# Shaping a minibinder for a Saganbacteria nucleotidyltransferase domain

The starting design is a small helical binder with no reliable modelled placement on its target, a polymerase beta nucleotidyltransferase domain-containing protein from Saganbacteria. All structures and outcomes here are computational estimates, not measurements.

Target: MRSAMIADEKTIKNSIEFIKDKISPEKIYLFGSYAKGNPTAASDLDFLIIKTTTLPKHKRAWPLYSLDKSKKIGFPIGIDFIVYTPEEFNIQINEPNSLAGEVARTGKLLYERK

Starting binder: HMSEAEKLARVRELMRKQGFPEEIIEELVREYSPDILLEAFELLDSGKGDEALERFSGSSYERLRFYLERAVKQLRRQ

Backbone model:
Amino acid sequence: MRSAMIADEKTIKNSIEFIKDKISPEKIYLFGSYAKGNPTAASDLDFLIIKTTTLPKHKRAWPLYSLDKSKKIGFPIGIDFIVYTPEEFNIQINEPNSLAGEVARTGKLLYERK
Amino acid sequence: HMSEAEKLARVRELMRKQGFPEEIIEELVREYSPDILLEAFELLDSGKGDEALERFSGSSYERLRFYLERAVKQLRRQ
């Protein structure tokens, strides 16, 4: 069964716990249409994750992708995980067309490690 | 003529180049033949990710396509 569903708060909460369990991030932001309040059934659930790491950008999100685990958190549509280091985020936050800038303006901080 | 062992070694190399963790590599190797994986990951490595997604659109490729979609998305964000 293919579901054309908009993610609910439980799915977002489960995603946060999953991310925390897998990579122990410093921060998790929601961004994109879900953060703006206008998602459609075609919208990805977009997370920007802040994590100290030496991995290059294109390798960082792979631990978070698993078909079986995506089904387990109850969200069959795409989930997008983008991982920046704290330094990358802080440098890019002031760039007008950057993702970090967009997240600063319209994103929601969902988790911050204490 | 590449042996099956040579195909598997090449496939694992290509998946590691894309950053796949060993858990996902073994998941794919268990489910798909080396020929299928080699075709998919050679396309991805040559910048033909959209072609790979189209080629492996059938229902029997659900698991492979899931990971190819993520790989293509990650490459677009570089």

Each round mutates the reference, meaning the best binder so far.

## Round 1

Problem: Would the binder bind better or worse after changing arginine 63 to lysine? This fifth-helix residue has no dependable contacts to go on.

Solution: Worse, the prediction says. The positive charge remains and the placement stays uncertain, so contacts offer no explanation. The reference stands.

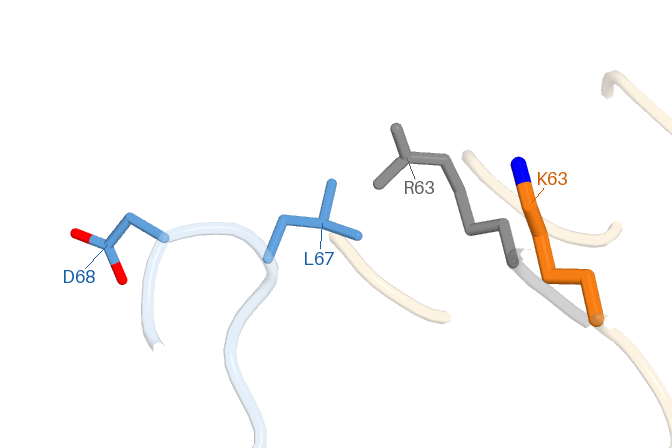
Arginine 63 to lysine near target Leu67 and Asp68, with the old side chain gray, the new orange and target residues blue. Dashes in these pictures mark polar contacts in a single prediction; the text goes by what most predictions agree on, which may be fewer bonds.

## Round 2

Problem: How does mutating leucine 53 to isoleucine (fourth helix) and arginine 70 to valine (fifth) change binding? Neither has established contacts.

Solution: It boosts predicted binding, and both mutations stay. A pose emerges with Val70 against target Trp62 and Tyr65, while Ile53 makes no lasting contact. A compact hydrophobic group plausibly suits these rings, though neither mutation is tested alone.

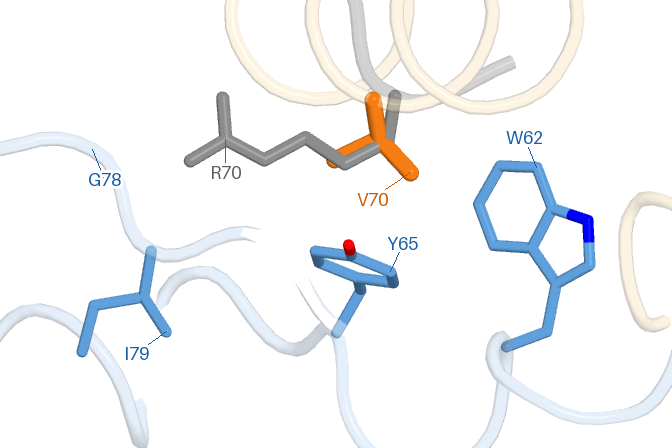
Arginine 70 to valine, with target Trp62, Tyr65, Gly78 and Ile79.

## Round 3

Problem: Does binding improve with phenylalanine 20 to methionine and glutamine 74 to leucine? Loop residue Phe20 rests on target Trp62; fifth-helix Gln74 grazes target His58, Ala61, Trp62 and Tyr65.

Solution: Yes, predicted binding improves, and both carry forward. Met20 still meets target Trp62, and Leu74 settles against His58, Trp62 and Tyr65, perhaps burying more nonpolar surface. Binder Lys73 switches its salt bridge from target Asp44 to Asp80, while binder Glu62 loses its bridge to target Lys71.

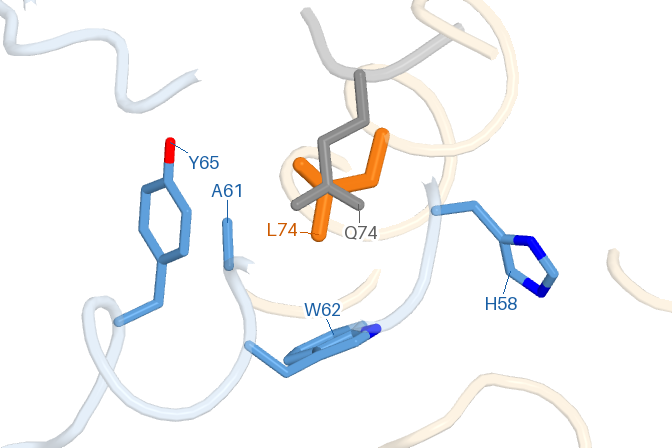
Glutamine 74 to leucine, with target His58, Ala61, Trp62 and Tyr65.

## Round 4

Problem: Do glutamate 31 to alanine (second helix) and aspartate 50 to glutamate (fourth) render the binder less effective? Neither position steadily touches the target.

Solution: No, it is predicted to be more effective, and becomes the reference. Both positions remain out of contact, so any effect is presumably indirect. Binder Glu62 regains target Lys71, and binder Tyr67 meets target Trp62.

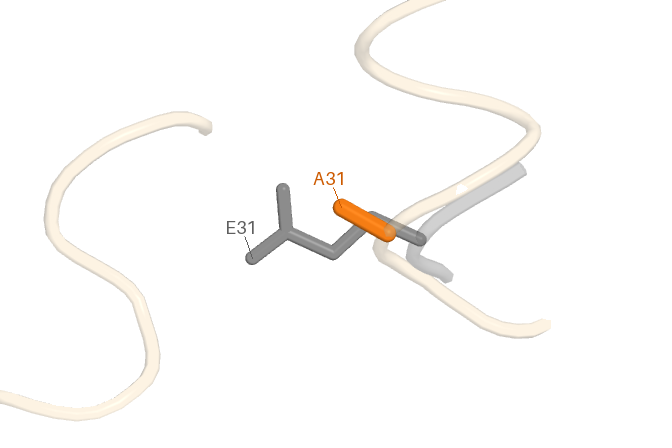
Glutamate 31 to alanine, with no target residue close enough to draw.

## Round 5

Problem: Is arginine 16 to tyrosine with methionine 20 to phenylalanine an improvement? First-helix Arg16 brushes target Lys59, and Met20 lies on target Trp62.

Solution: No, it is a predicted step backward, and we discard it. Tyr16 has no stable partner, while Phe20 keeps target Trp62. Flexible methionine may fit there more easily than a ring.

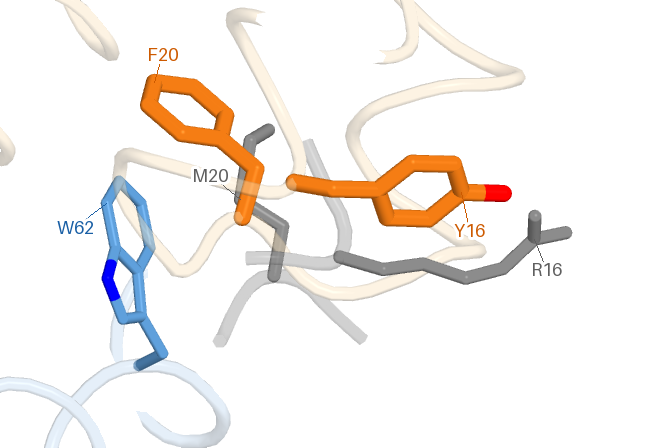
Methionine 20 to phenylalanine and arginine 16 to tyrosine, with target Trp62.

## Round 6

Problem: Does phenylalanine 66 to tyrosine with leucine 74 to tryptophan outperform the reference? Fifth-helix Phe66 covers target Tyr65, Ser66 and Leu67; Leu74 sits against target Trp62 and Tyr65.

Solution: No, it underperforms badly in the prediction and is dropped. The pose becomes unreliable, possibly because the larger side chains crowd the interface.

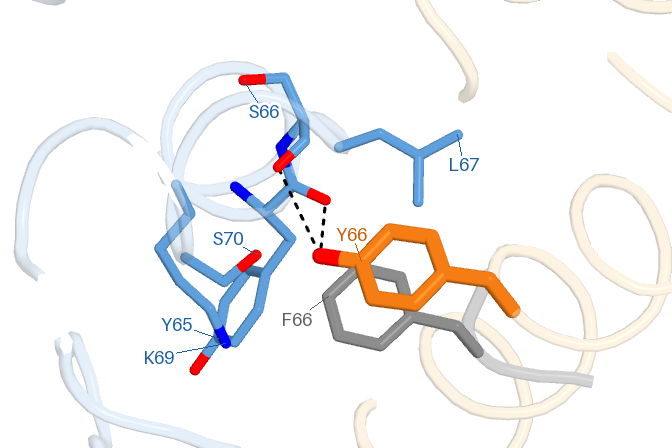
Phenylalanine 66 to tyrosine, with target Tyr65, Ser66, Leu67, Lys69 and Ser70.

## Round 7

Problem: Would binding be better or worse after glycine 19 to tyrosine and isoleucine 24 to tryptophan? Loop residue Gly19 skims target Lys59 and Trp62; second-helix Ile24 leans on Trp62.

Solution: Worse, by prediction, so the reference holds. Tyr19 reaches target His58 and Lys59. Trp24 meets target Trp62 and Ser66 and hydrogen-bonds to the Tyr65 backbone. However, binder Leu74 loses target Tyr65, suggesting that the added bulk displaces existing packing.

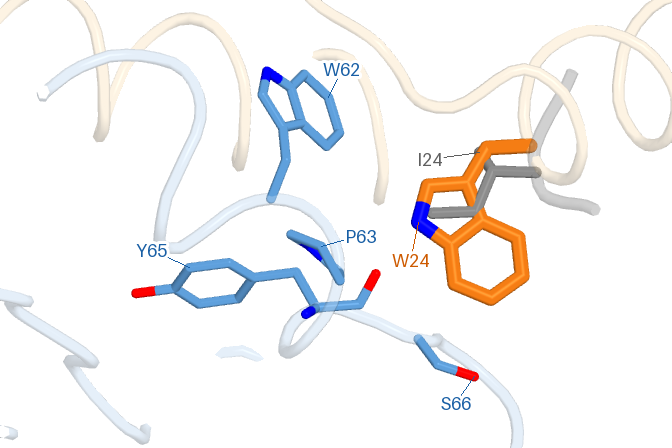
Isoleucine 24 to tryptophan, with target Trp62, Pro63, Tyr65 and Ser66.

## Round 8

Problem: How do glutamine 18 to tyrosine and alanine 71 to phenylalanine change binding? First-helix Gln18 makes a backbone hydrogen bond to target Trp62, which fifth-helix Ala71 also touches.

Solution: They sharply erode predicted binding and are discarded. Phe71 contacts target Trp62, but Tyr18 loses the hydrogen bond and only grazes target His58 and Trp62. There may be too little room for the rings.

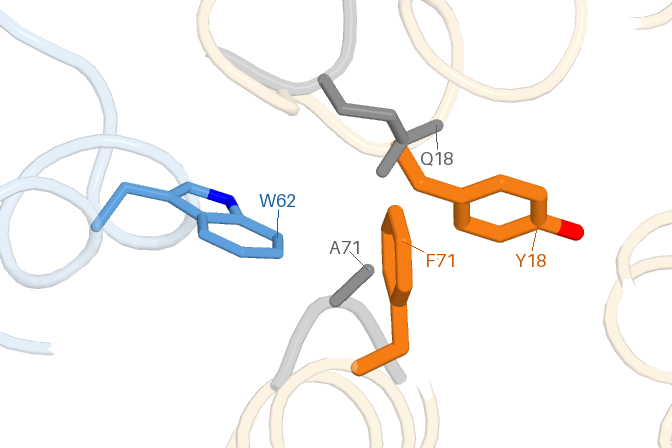
Glutamine 18 to tyrosine and alanine 71 to phenylalanine, with target Trp62.

## Round 9

Problem: Does binding improve with methionine 20 to phenylalanine and lysine 73 to glutamate? Met20 touches target Trp62. Fifth-helix Lys73 lies along target Tyr65, hydrogen-bonds to the Ile79 backbone and pairs with Asp80.

Solution: No, predicted binding declines steeply, and we keep the reference. No dependable pose survives. Glu73 probably repels target Asp80, though Phe20 may contribute.

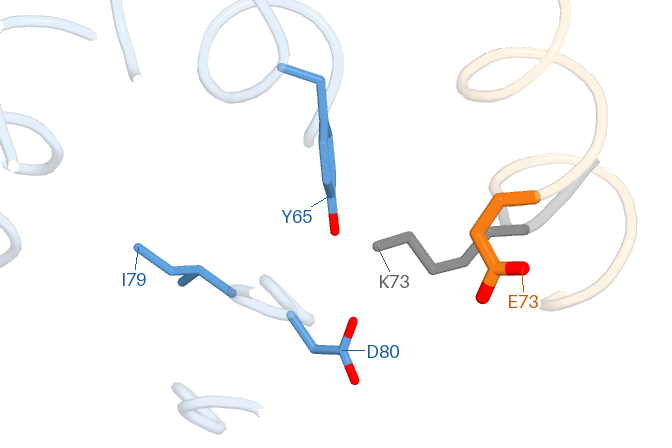
Lysine 73 to glutamate, with target Tyr65, Ile79 and Asp80.

## Round 10

Problem: Does glutamine 78 to arginine render the binder less effective? This terminal residue rests against target Lys57 and His58 and hydrogen-bonds to their backbones.

Solution: No, it is predicted to be more effective, and Arg78 stays. It makes no consistent contact, and binder Tyr67 loses target Trp62, so the contacts leave this gain unexplained.

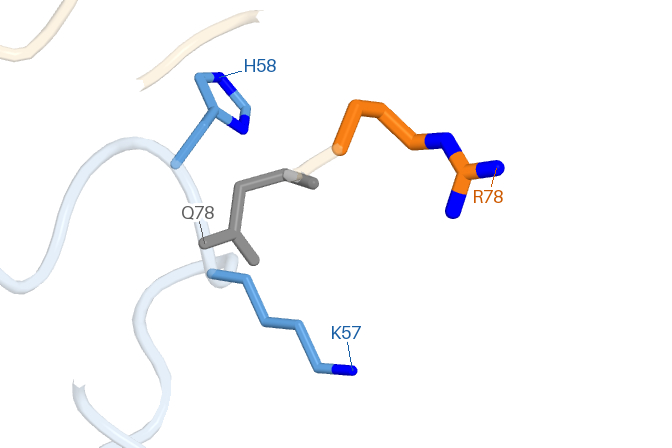
Glutamine 78 to arginine, with target Lys57 and His58.

## Round 11

Problem: Is methionine 20 to tyrosine with valine 70 to isoleucine an improvement? Both residues touch target Trp62, and Val70 also meets Tyr65.

Solution: No, it is a large predicted step backward, and is rejected. The partners are unchanged and reveal no cause, though both replacements are bigger and may strain a snug fit.

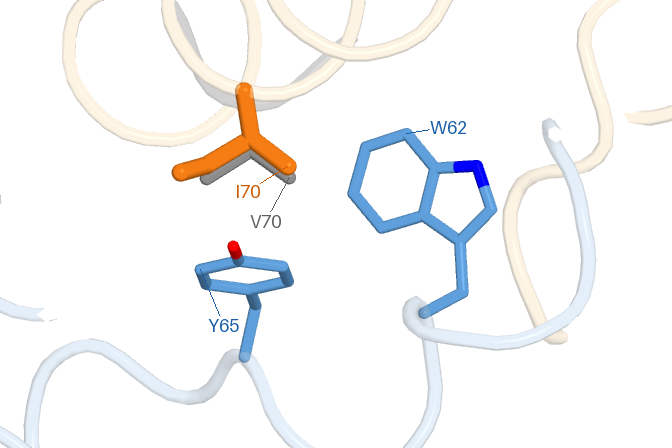
Valine 70 to isoleucine, with target Trp62 and Tyr65.

## Round 12

Problem: Does phenylalanine 66 to tyrosine with leucine 74 to asparagine outperform the reference? Phe66 contacts target Ser66 and Leu67; Leu74 contacts target Trp62 and Tyr65.

Solution: No, it falls far behind in the prediction and is dropped. Tyr66 merely brushes target Tyr65 and Lys69, Asn74 rests on target His58, and binder Glu62 and Arg63 lose target Leu67. Added polarity probably suits these hydrophobic patches poorly.

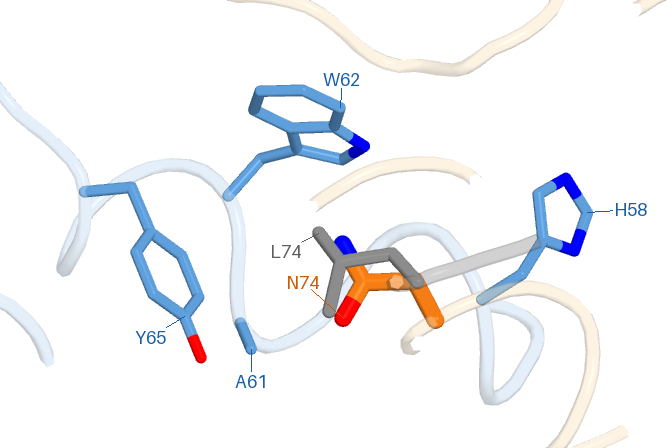
Leucine 74 to asparagine, with target His58, Ala61, Trp62 and Tyr65.

## Round 13

Problem: Would binding be better or worse after valine 70 to methionine and leucine 74 to isoleucine? Both lie against target Trp62 and Tyr65.

Solution: Much worse, as modelled, so neither stays. Both rings remain in contact and Ile74 adds target His58, but binder Lys73 leaves target Tyr65 and Asp80 for Asp44. Shape apparently matters as well as hydrophobicity.

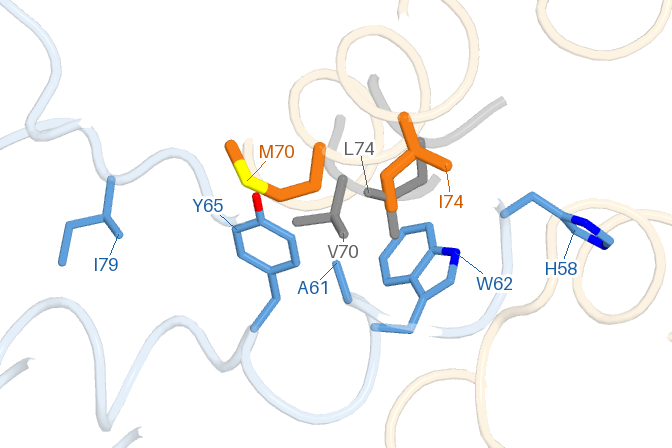
Leucine 74 to isoleucine and valine 70 to methionine, with target His58, Ala61, Trp62, Tyr65 and Ile79.

## Round 14

Problem: How does proline 21 to methionine change binding? This loop residue touches target Trp62 and Pro63.

Solution: It leaves predicted binding about as is, and the reference keeps proline. Met21 retains only target Pro63, suggesting some tolerance here.

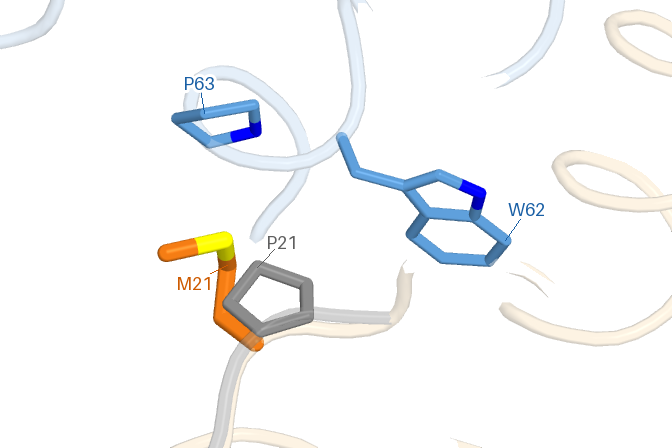
Proline 21 to methionine, with target Trp62 and Pro63.

## Round 15

Problem: Does binding improve with phenylalanine 66 to valine? The ring rests on target Ser66 and Leu67.

Solution: No, predicted binding declines greatly, and Phe66 stays. Val66 makes no lasting contact, probably being too short. Binder Glu62 and Arg63 also lose their salt bridges to target Lys71 and Asp68, suggesting that the ring anchors this stretch.

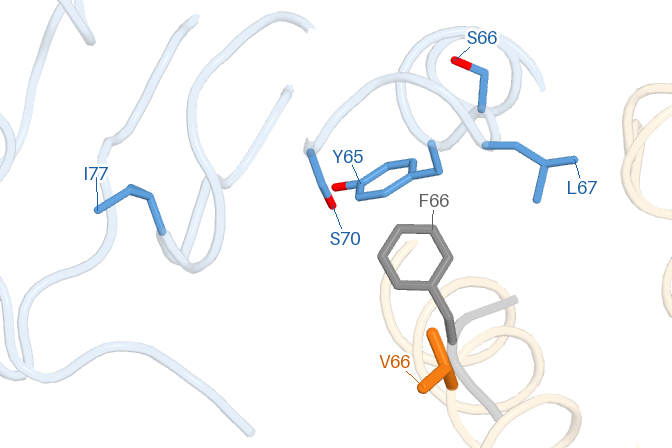
Phenylalanine 66 to valine, with target Tyr65, Ser66, Leu67, Ser70 and Ile77.

## Round 16

Problem: Do valine 70 to glutamine and leucine 74 to arginine render the binder less effective? Both sit on target Trp62 and Tyr65.

Solution: Yes, far less effective by prediction, and both are discarded. The placement becomes uncertain, plausibly because burying polar and charged groups against these rings is costly.

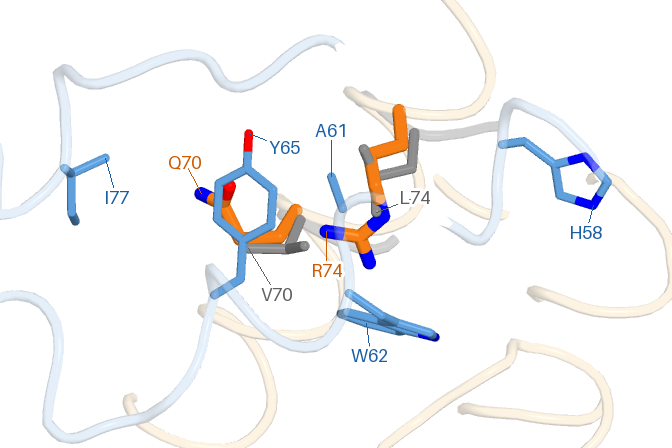
Leucine 74 to arginine and valine 70 to glutamine, with target His58, Ala61, Trp62, Tyr65 and Ile77.

## Round 17

Problem: Is leucine 74 to tyrosine with leucine 75 to valine an improvement? Leu74 contacts target Trp62 and Tyr65; its neighbor grazes target His58.

Solution: No, it is a major predicted setback, and the reference stands. The pose shifts: Tyr74 hydrogen-bonds to target Asp44 and meets Tyr65 and Asp80, while Val75 lands on target Trp62. Binder Lys73 loses target Tyr65 and Asp80, perhaps displaced by the new ring.

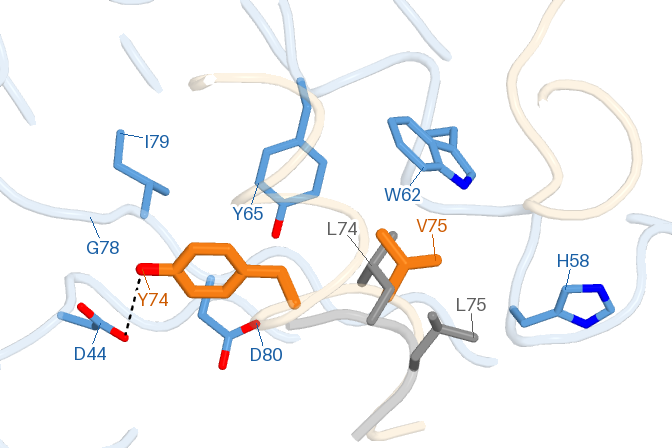
Leucine 74 to tyrosine and leucine 75 to valine, with the old binder overlaid on the new pose near target Asp44, Trp62, Tyr65 and Asp80.

## Round 18

Problem: Does glutamine 18 to leucine with glutamate 69 to glutamine outperform the reference? Gln18 makes its backbone hydrogen bond to target Trp62; fifth-helix Glu69 brushes target Ile77.

Solution: Yes, it is predicted to outperform, and both are kept. Leu18 preserves the bond, Gln69 has no regular partner, and binder Lys73 loses target Tyr65. These contacts do not explain the gain.

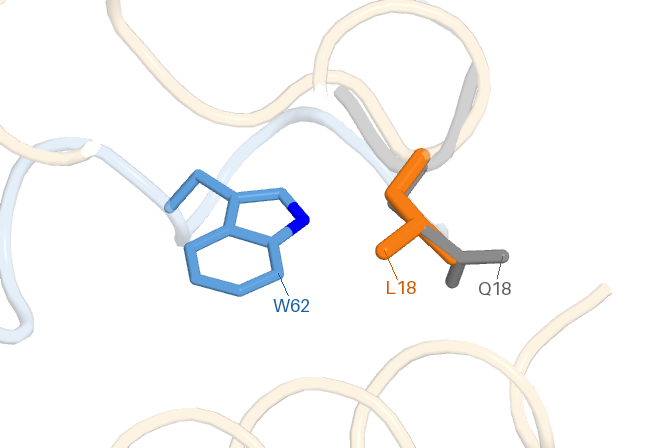
Glutamine 18 to leucine, with target Trp62.

## What this target wants

The round 18 design is the best overall, with a confident modelled interface and far better predicted binding than the start.

Final binder: HMSEAEKLARVRELMRKLGMPEEIIEELVRAYSPDILLEAFELLDSGKGEEAIERFSGSSYERLRFYLQVAVKLLRRR

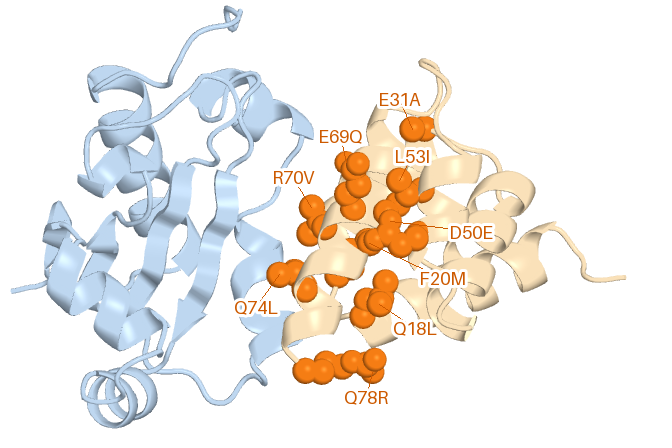
The final complex, with the target pale blue, the binder pale orange and side chains that differ from the start as orange spheres.

The predictions favor a close hydrophobic fit around target Trp62 and Tyr65. Binder Val70 and Leu74 meet both rings, while Met20, Pro21, Ile24 and Ala71 surround Trp62 and Leu18 supplies a backbone hydrogen bond. Binder position 66 favors phenylalanine, spanning target Tyr65, Ser66 and Leu67.

Complementary charges border this core. Binder Lys73 and Arg77 pair with target Asp80, binder Arg63 with target Asp68, binder Glu62 with target Lys71, and binder Glu23 with target Lys22. Arginine is favored over glutamine at the binder's end, for unclear reasons.

The predictions discourage shrinking binder Phe66 to valine. With less certainty, since these mutations come in pairs, they also discourage extra rings around target Trp62, polar or reshaped side chains at binder positions 70 and 74, and a negative charge facing target Asp80.